# A minibinder against an Acidobacteriaceae NTF2 family protein

## The starting design

The starting design was a 63-residue minibinder with an extended N-terminal segment followed by three helices. Its target was a nuclear transport factor 2 (NTF2) family protein from Acidobacteriaceae. All structures and binding effects here, however believable, were computed rather than measured.

Target sequence: MVAQGAYMSLTAKDTFSQTKSQTTDEAFTRFLNSFGSPDWDTQLIQLMTEDVVMEFPFAPPARPQRLNGKEEVRTYFTELKRLIHIDSVSVVAIHKTTDPDVVIFQAEGKGRAIDTGLPFEPKYVDILTFRDGLLARWQDYWNPLTVLVALGAITLPGPQA

Starting binder: MRLIINPAILRFLRSRYAGDPELARRFDREVDELLDEFRRRGREDDGPAILDAIMAIMEELDA

A model of the two together, with the target as the first chain:
Amino acid sequence: MVAQGAYMSLTAKDTFSQTKSQTTDEAFTRFLNSFGSPDWDTQLIQLMTEDVVMEFPFAPPARPQRLNGKEEVRTYFTELKRLIHIDSVSVVAIHKTTDPDVVIFQAEGKGRAIDTGLPFEPKYVDILTFRDGLLARWQDYWNPLTVLVALGAITLPGPQA
Amino acid sequence: MRLIINPAILRFLRSRYAGDPELARRFDREVDELLDEFRRRGREDDGPAILDAIMAIMEELDA
Repeated sequence: MVAQGAYMSLTAKDTFSQTKSQTTDEAFTRFLNSFGSPDWDTQLIQLMTEDVVMEFPFAPPARPQRLNGKEEVRTYFTELKRLIHIDSVSVVAIHKTTDPDVVIFQAEGKGRAIDTGLPFEPKYVDILTFRDGLLARWQDYWNPLTVLVALGAITLPGPQA
Repeated sequence: MRLIINPAILRFLRSRYAGDPELARRFDREVDELLDEFRRRGREDDGPAILDAIMAIMEELDA
């Protein structure tokens, strides 16, 4: 009879560790795949936990700082679609962390702001936390300067001003 | 909105096989063949379909 403690520890540890890493990698891959679809917002929401949290650490005071739950996220995505049109997303780098549930990625978008027609070409750093194969926390470090200029909310002084 | 399938995404997926050189070589070969087939069909910009197909390859390699 195999010692239950030794067998359970070795087999359970190896299986749990491998399954957890595989689950997060698959969830992150599905997260990325959503951006190739016209219904990316619906697909992203289906990949989230019911208690998902989105945070925007660089957002200015007049913009959302934190969203709690799928309904607030859905509302935010609806507003975003009225403000900008994104043609494409390109991933610049993906960083797995020492926490198998946490992935960091850098990305760039190409598109335009709807009301101004100006180029909307944001660069992102995002921290994603997964739980049981679903996105539980999304910290989106968007750049307020370039975004607000594209939206026409601010202007920058010229070089000879 | 289009998702660009690029080297950063491919390196991430490949890294799953970093500890098994034979599987890593099979991944590289099968993914290269897959990408060539999409290019021949004029579908090199179909990011979602390409990614789904790579995931199917990975399921076979993981079995």

The binder's N-terminal segment ran along a target strand, with R2, I4 and N6 hydrogen bonding to the backbone at D87, V89 and V91. Binder helix 1 lay between the target's strands and its helix spanning Q22 to G36, while binder helix 3 rested on target T29, N33 and G36. Each trial changed one binder residue in the incumbent, the best design so far, and was compared with it.

## The N-terminal segment and helix 1

In trial 1, L3V lowered predicted affinity. L3 had packed against target L32, and the shorter, branched valine may have filled that space less well. The variant could not be placed reliably on the target, so its contacts offered no explanation.

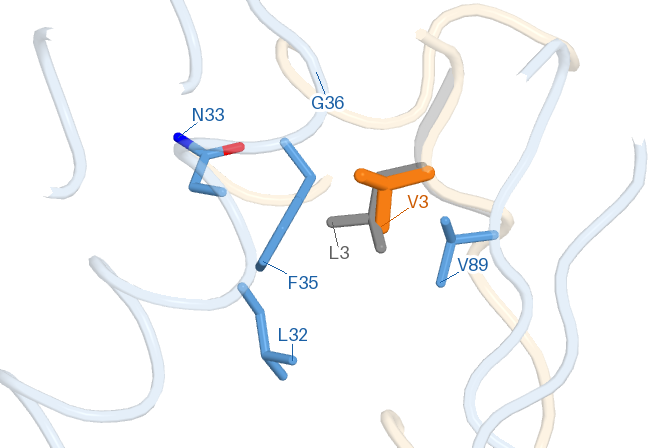
L3V near target L32, F35 and V89, with the old side chain gray, the new one orange and target residues blue. The close-ups each come from a single predicted structure, whose polar contacts are dashed; the discussion ignores those that don't recur across predictions.

A8P, in trial 2, was expected to enhance affinity and became the incumbent. Alanine had touched target V91, whereas proline reached V92 as well, although binder N6 lost its hydrogen bond to target S90. Proline is often comfortable near the start of a helix, and its compact ring plausibly added nonpolar contact while stiffening the backbone.

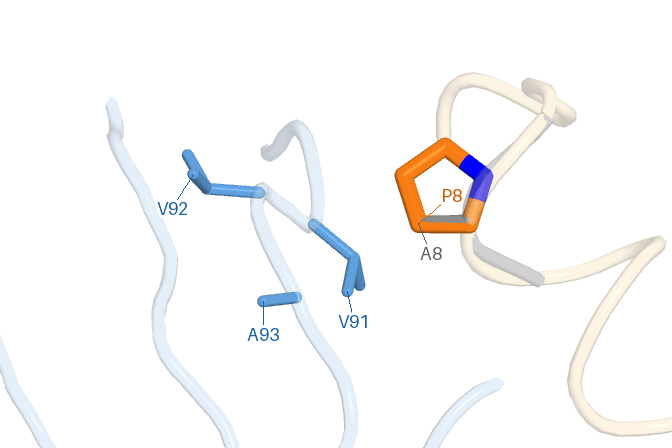
A8P beside target V91, V92 and A93.

## The binder helices and the target helix

Trial 3 introduced P48H, and predicted affinity was much higher. At the start of helix 3, proline had only rested on target G36. Histidine kept that contact, packed against target N33 and hydrogen bonded to both its side chain and its backbone. A ring able to pack and form hydrogen bonds evidently suited this polar patch. The incumbent now carried A8P/P48H.

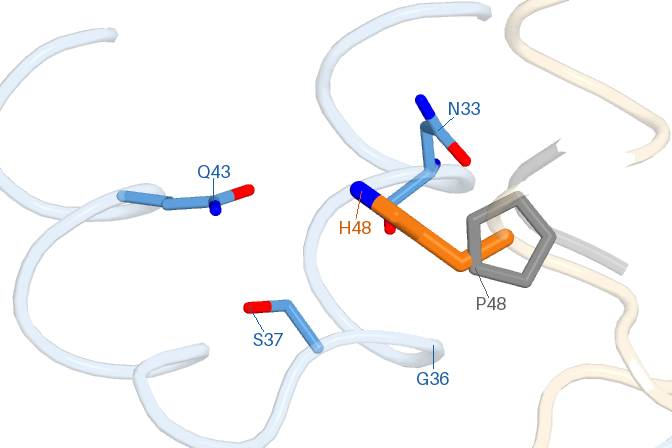
P48H with target N33, G36, S37 and Q43.

R16N was expected to reduce affinity in trial 4. In the incumbent, R16 of helix 1 lay against target Q22 and formed a salt bridge with E26. The short, neutral asparagine only grazed target D25, suggesting that this acidic patch called for reach and positive charge.

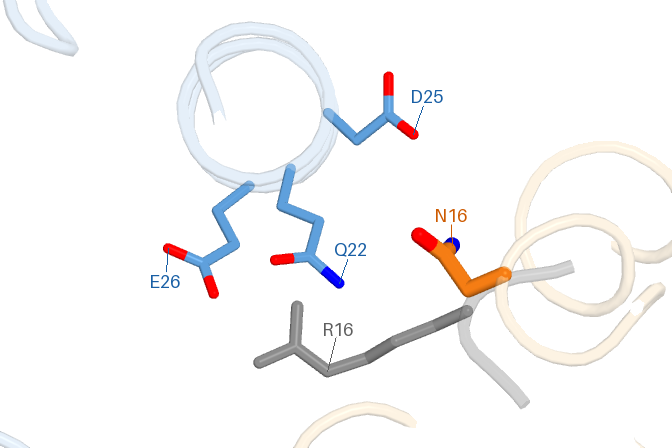
R16N facing target Q22, D25 and E26.

With L35K in trial 5, predicted affinity was essentially unchanged. This position in binder helix 2 made no lasting target contact as either leucine or lysine, and leucine was retained.

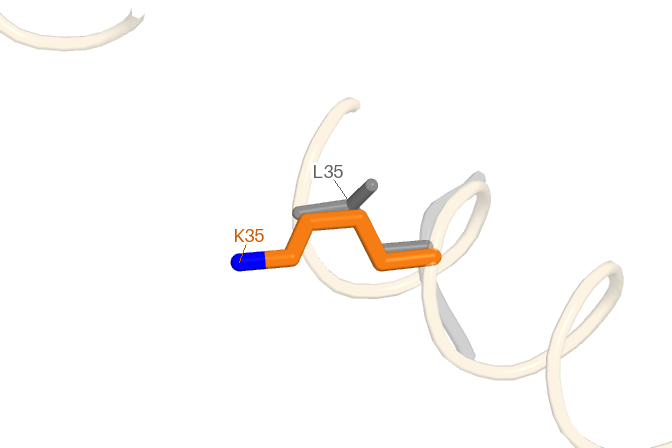
L35K, with no target residue near enough to draw.

## The strand edge and the helix 3 surface

Predicted affinity was much lower with N6V in trial 6. N6, just ahead of helix 1, had hydrogen bonded to the backbone of target V91. Valine's side chain cannot do that, and it scarcely met V91. Binder L3 and I9 also lost target L32, and P8 lost V91, so the asparagine probably held the surrounding segment in position.

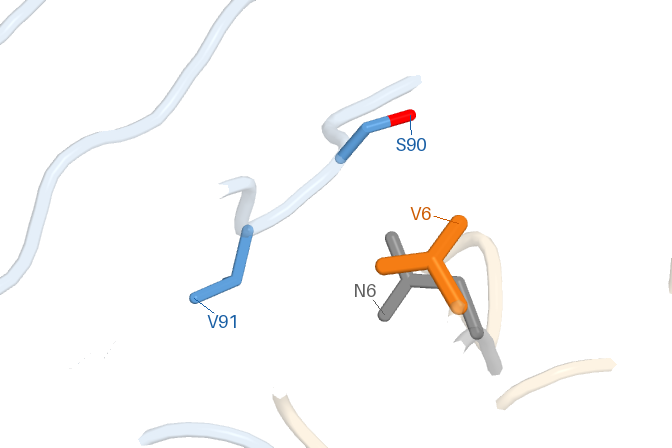
N6V next to target S90 and V91.

I4V, in trial 7, left predicted affinity about level and was not adopted. Valine kept the backbone hydrogen bond to target V89 and the packing on V89 and S90, giving up only S88. Both residues are β-branched and suit an extended chain, which may have mattered more than isoleucine's extra carbon.

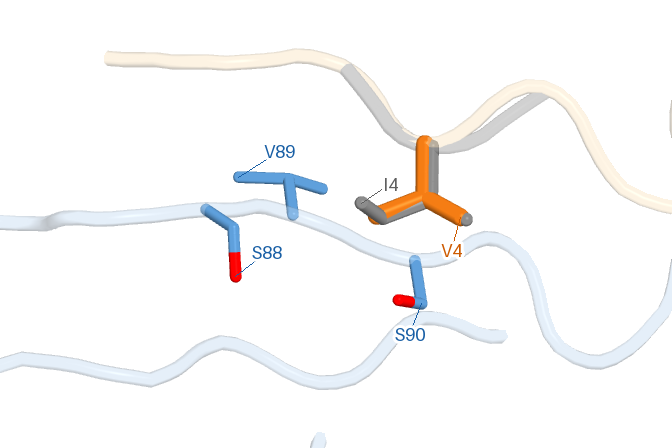
I4V along target S88, V89 and S90.

Trial 8 tested E59D, with no appreciable effect on predicted affinity. Neither acidic side chain engaged the target consistently from this part of helix 3, and glutamate stayed.

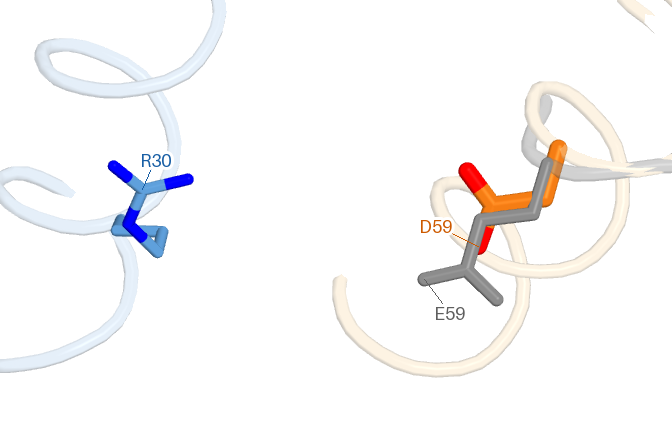
E59D in the vicinity of target R30.

## The hydrophobic center

F12I was expected to reduce affinity sharply in trial 9. From helix 1, F12 had spanned D25 and F28 on the target helix and I94 and K96 on the target strand. Isoleucine kept only the strand contacts. Hydrophobicity alone seemed insufficient where the long, flat ring had bridged both sides.

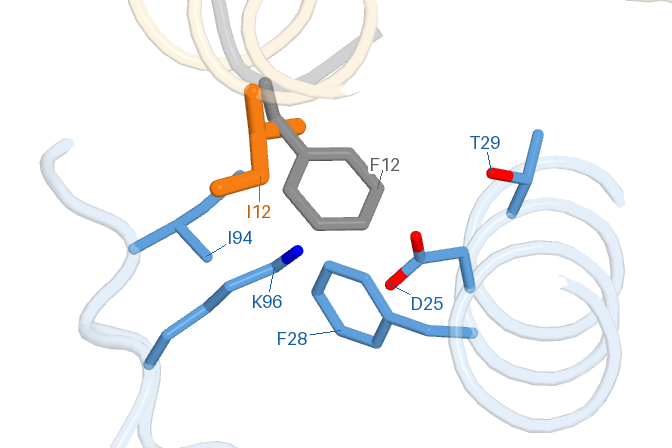
F12I among target D25, F28, T29, I94 and K96.

In trial 10, P8W gave far lower predicted affinity. Tryptophan packed on target V92, A93 and I94 and hydrogen bonded to the V92 backbone, while binder N6 regained its bond to target S90. However, proline's contact with target V91 was gone. The added contacts did not explain the outcome; possibly this spot needed a compact residue seated on V91, as both alanine and proline had been.

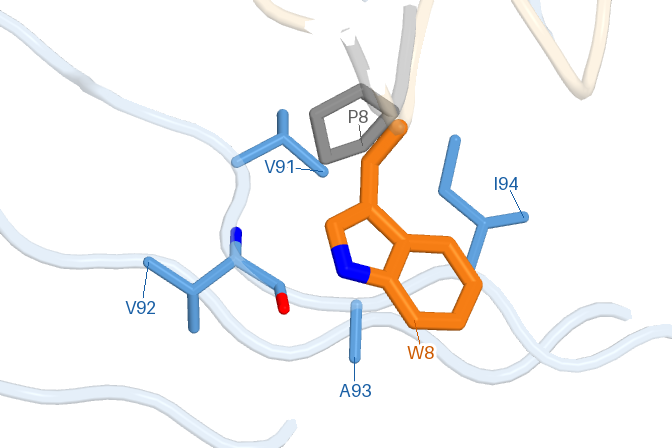
P8W over target V91, V92, A93 and I94.

Trial 11 made the change I9E, and predicted affinity fell steeply. I9 in helix 1 had packed on target L32 and V91, but glutamate reached only V91. Binder L3, I4 and P8 also lost packing on target L32, V89 and V91, respectively. A charge in this nonpolar cluster would be costly to strip of water and probably unsettled its neighbors.

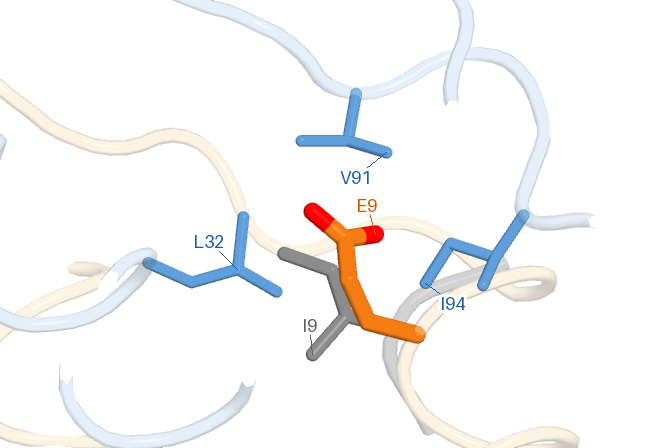
I9E near target L32, V91 and I94.

L3A, in trial 12, was expected to reduce affinity greatly. Alanine touched target F35 in place of L32, and binder I4, I9 and L51 lost packing on target V89, L32 and T29, respectively. Together with L3V, this suggested that leucine's length was needed to reach L32 and support the adjacent contacts.

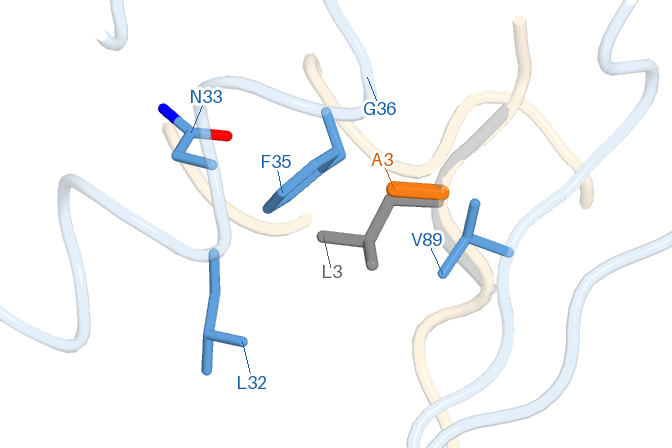
L3A with target L32, N33, F35, G36 and V89.

## Along the target helix

Predicted affinity held roughly steady with L51M in trial 13. Methionine packed on target T29 and N33 from helix 3 just as leucine had, so this site appeared to accept either similarly sized nonpolar side chain. Leucine was kept.

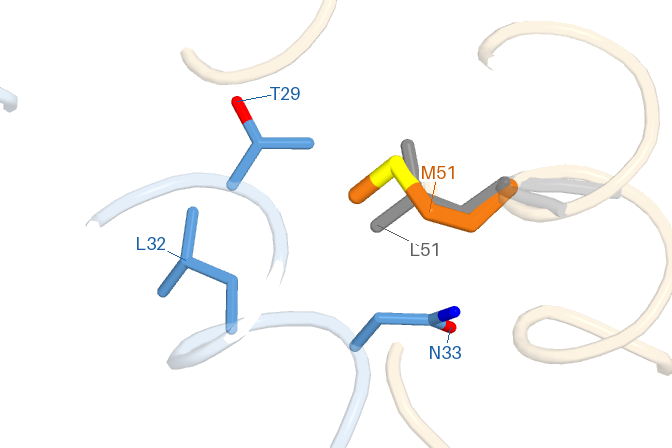
L51M against target T29, L32 and N33.

For R16H in trial 14, predicted affinity was lower. Histidine stayed against target Q22 and hydrogen bonded to D25, while binder N6 and S15 gained hydrogen bonds to target S90 and K96. These apparently did not make up for the salt bridge to target E26, which this mostly neutral residue lost just as asparagine had.

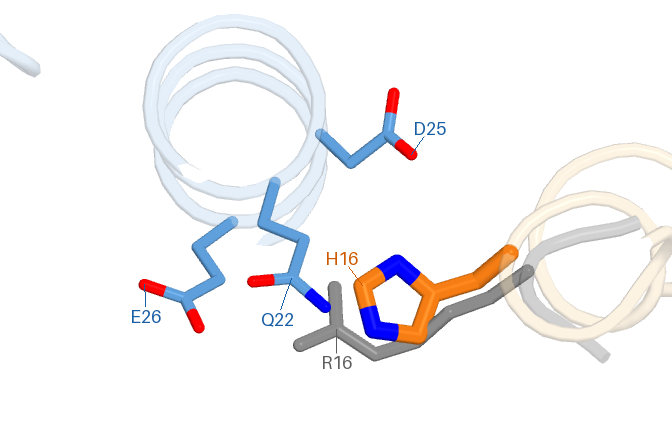
R16H beside target Q22, D25 and E26.

G47R was expected to reduce affinity substantially in trial 15. G47 in helix 3 had only brushed target N33, arginine found no stable partner, and binder L3 gained a contact with target F35. The contacts left the loss unexplained. Glycine's small size or backbone freedom may have helped position the neighboring H48.

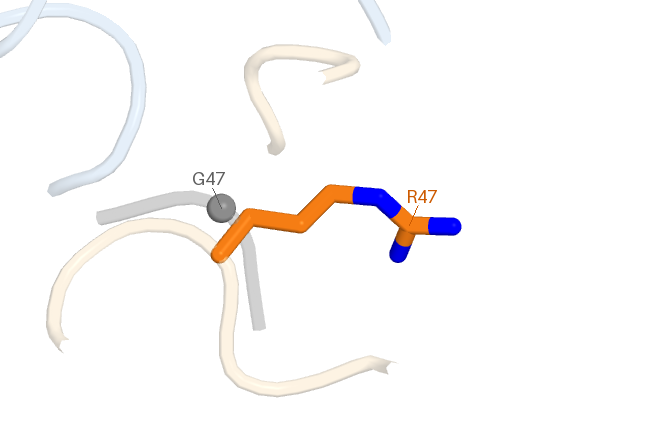
G47R, with no target residue within drawing range.

## The N-terminal backbone pairing

In trial 16, R2I made little difference to predicted affinity and was not carried forward. Like arginine, isoleucine formed backbone hydrogen bonds with target D87 and V89 and packed on S88, so the position seemed to work mainly through its backbone. The bond from binder N6 to target S90 reappeared without evident benefit.

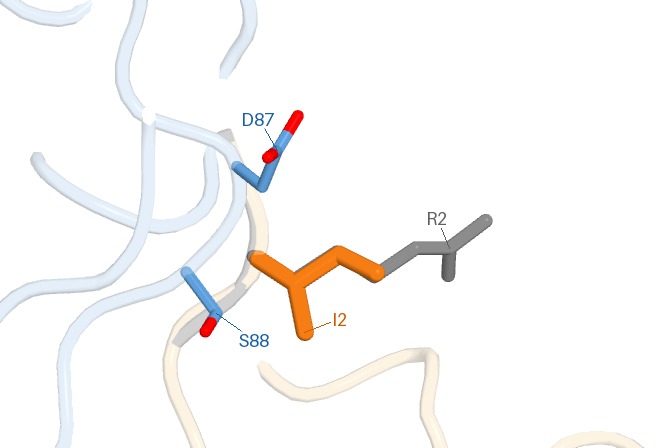
R2I alongside target D87 and S88.

## What the target wants

The best design was A8P/P48H, with a confidently modelled interface and much higher predicted affinity than the starting design.

Final binder: MRLIINPPILRFLRSRYAGDPELARRFDREVDELLDEFRRRGREDDGHAILDAIMAIMEELDA

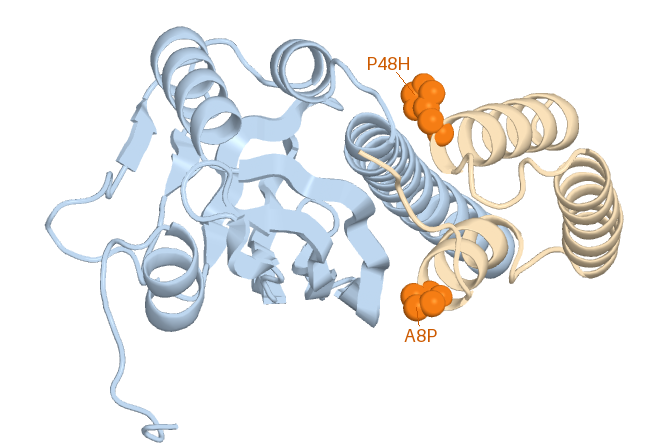
The whole final complex, with the target pale blue, the binder pale orange and the side chains that differ from the start as orange spheres.

The predictions favored an extended segment paired with the target strand at D87 to V91. Binder positions 2 and 4 tolerated the alternatives tried, whereas position 6 favored asparagine bonding to the target V91 backbone. The nonpolar center favored leucine at 3 and isoleucine at 9 against target L32, a compact proline at 8 on target V91 and V92, and an aromatic ring at 12 bridging target F28 and I94.

Along the target helix, the predictions favored a long, positive side chain at binder 16 for target E26, histidine at 48 for target N33, leucine or methionine at 51, and glycine retained at 47. Changes at 35 and 59 offered nothing. They argued against shortening L3, replacing N6 with a nonpolar residue, putting charge at 9, removing the ring at 12 or the charge at 16, and adding a bulky side chain at 8 or 47.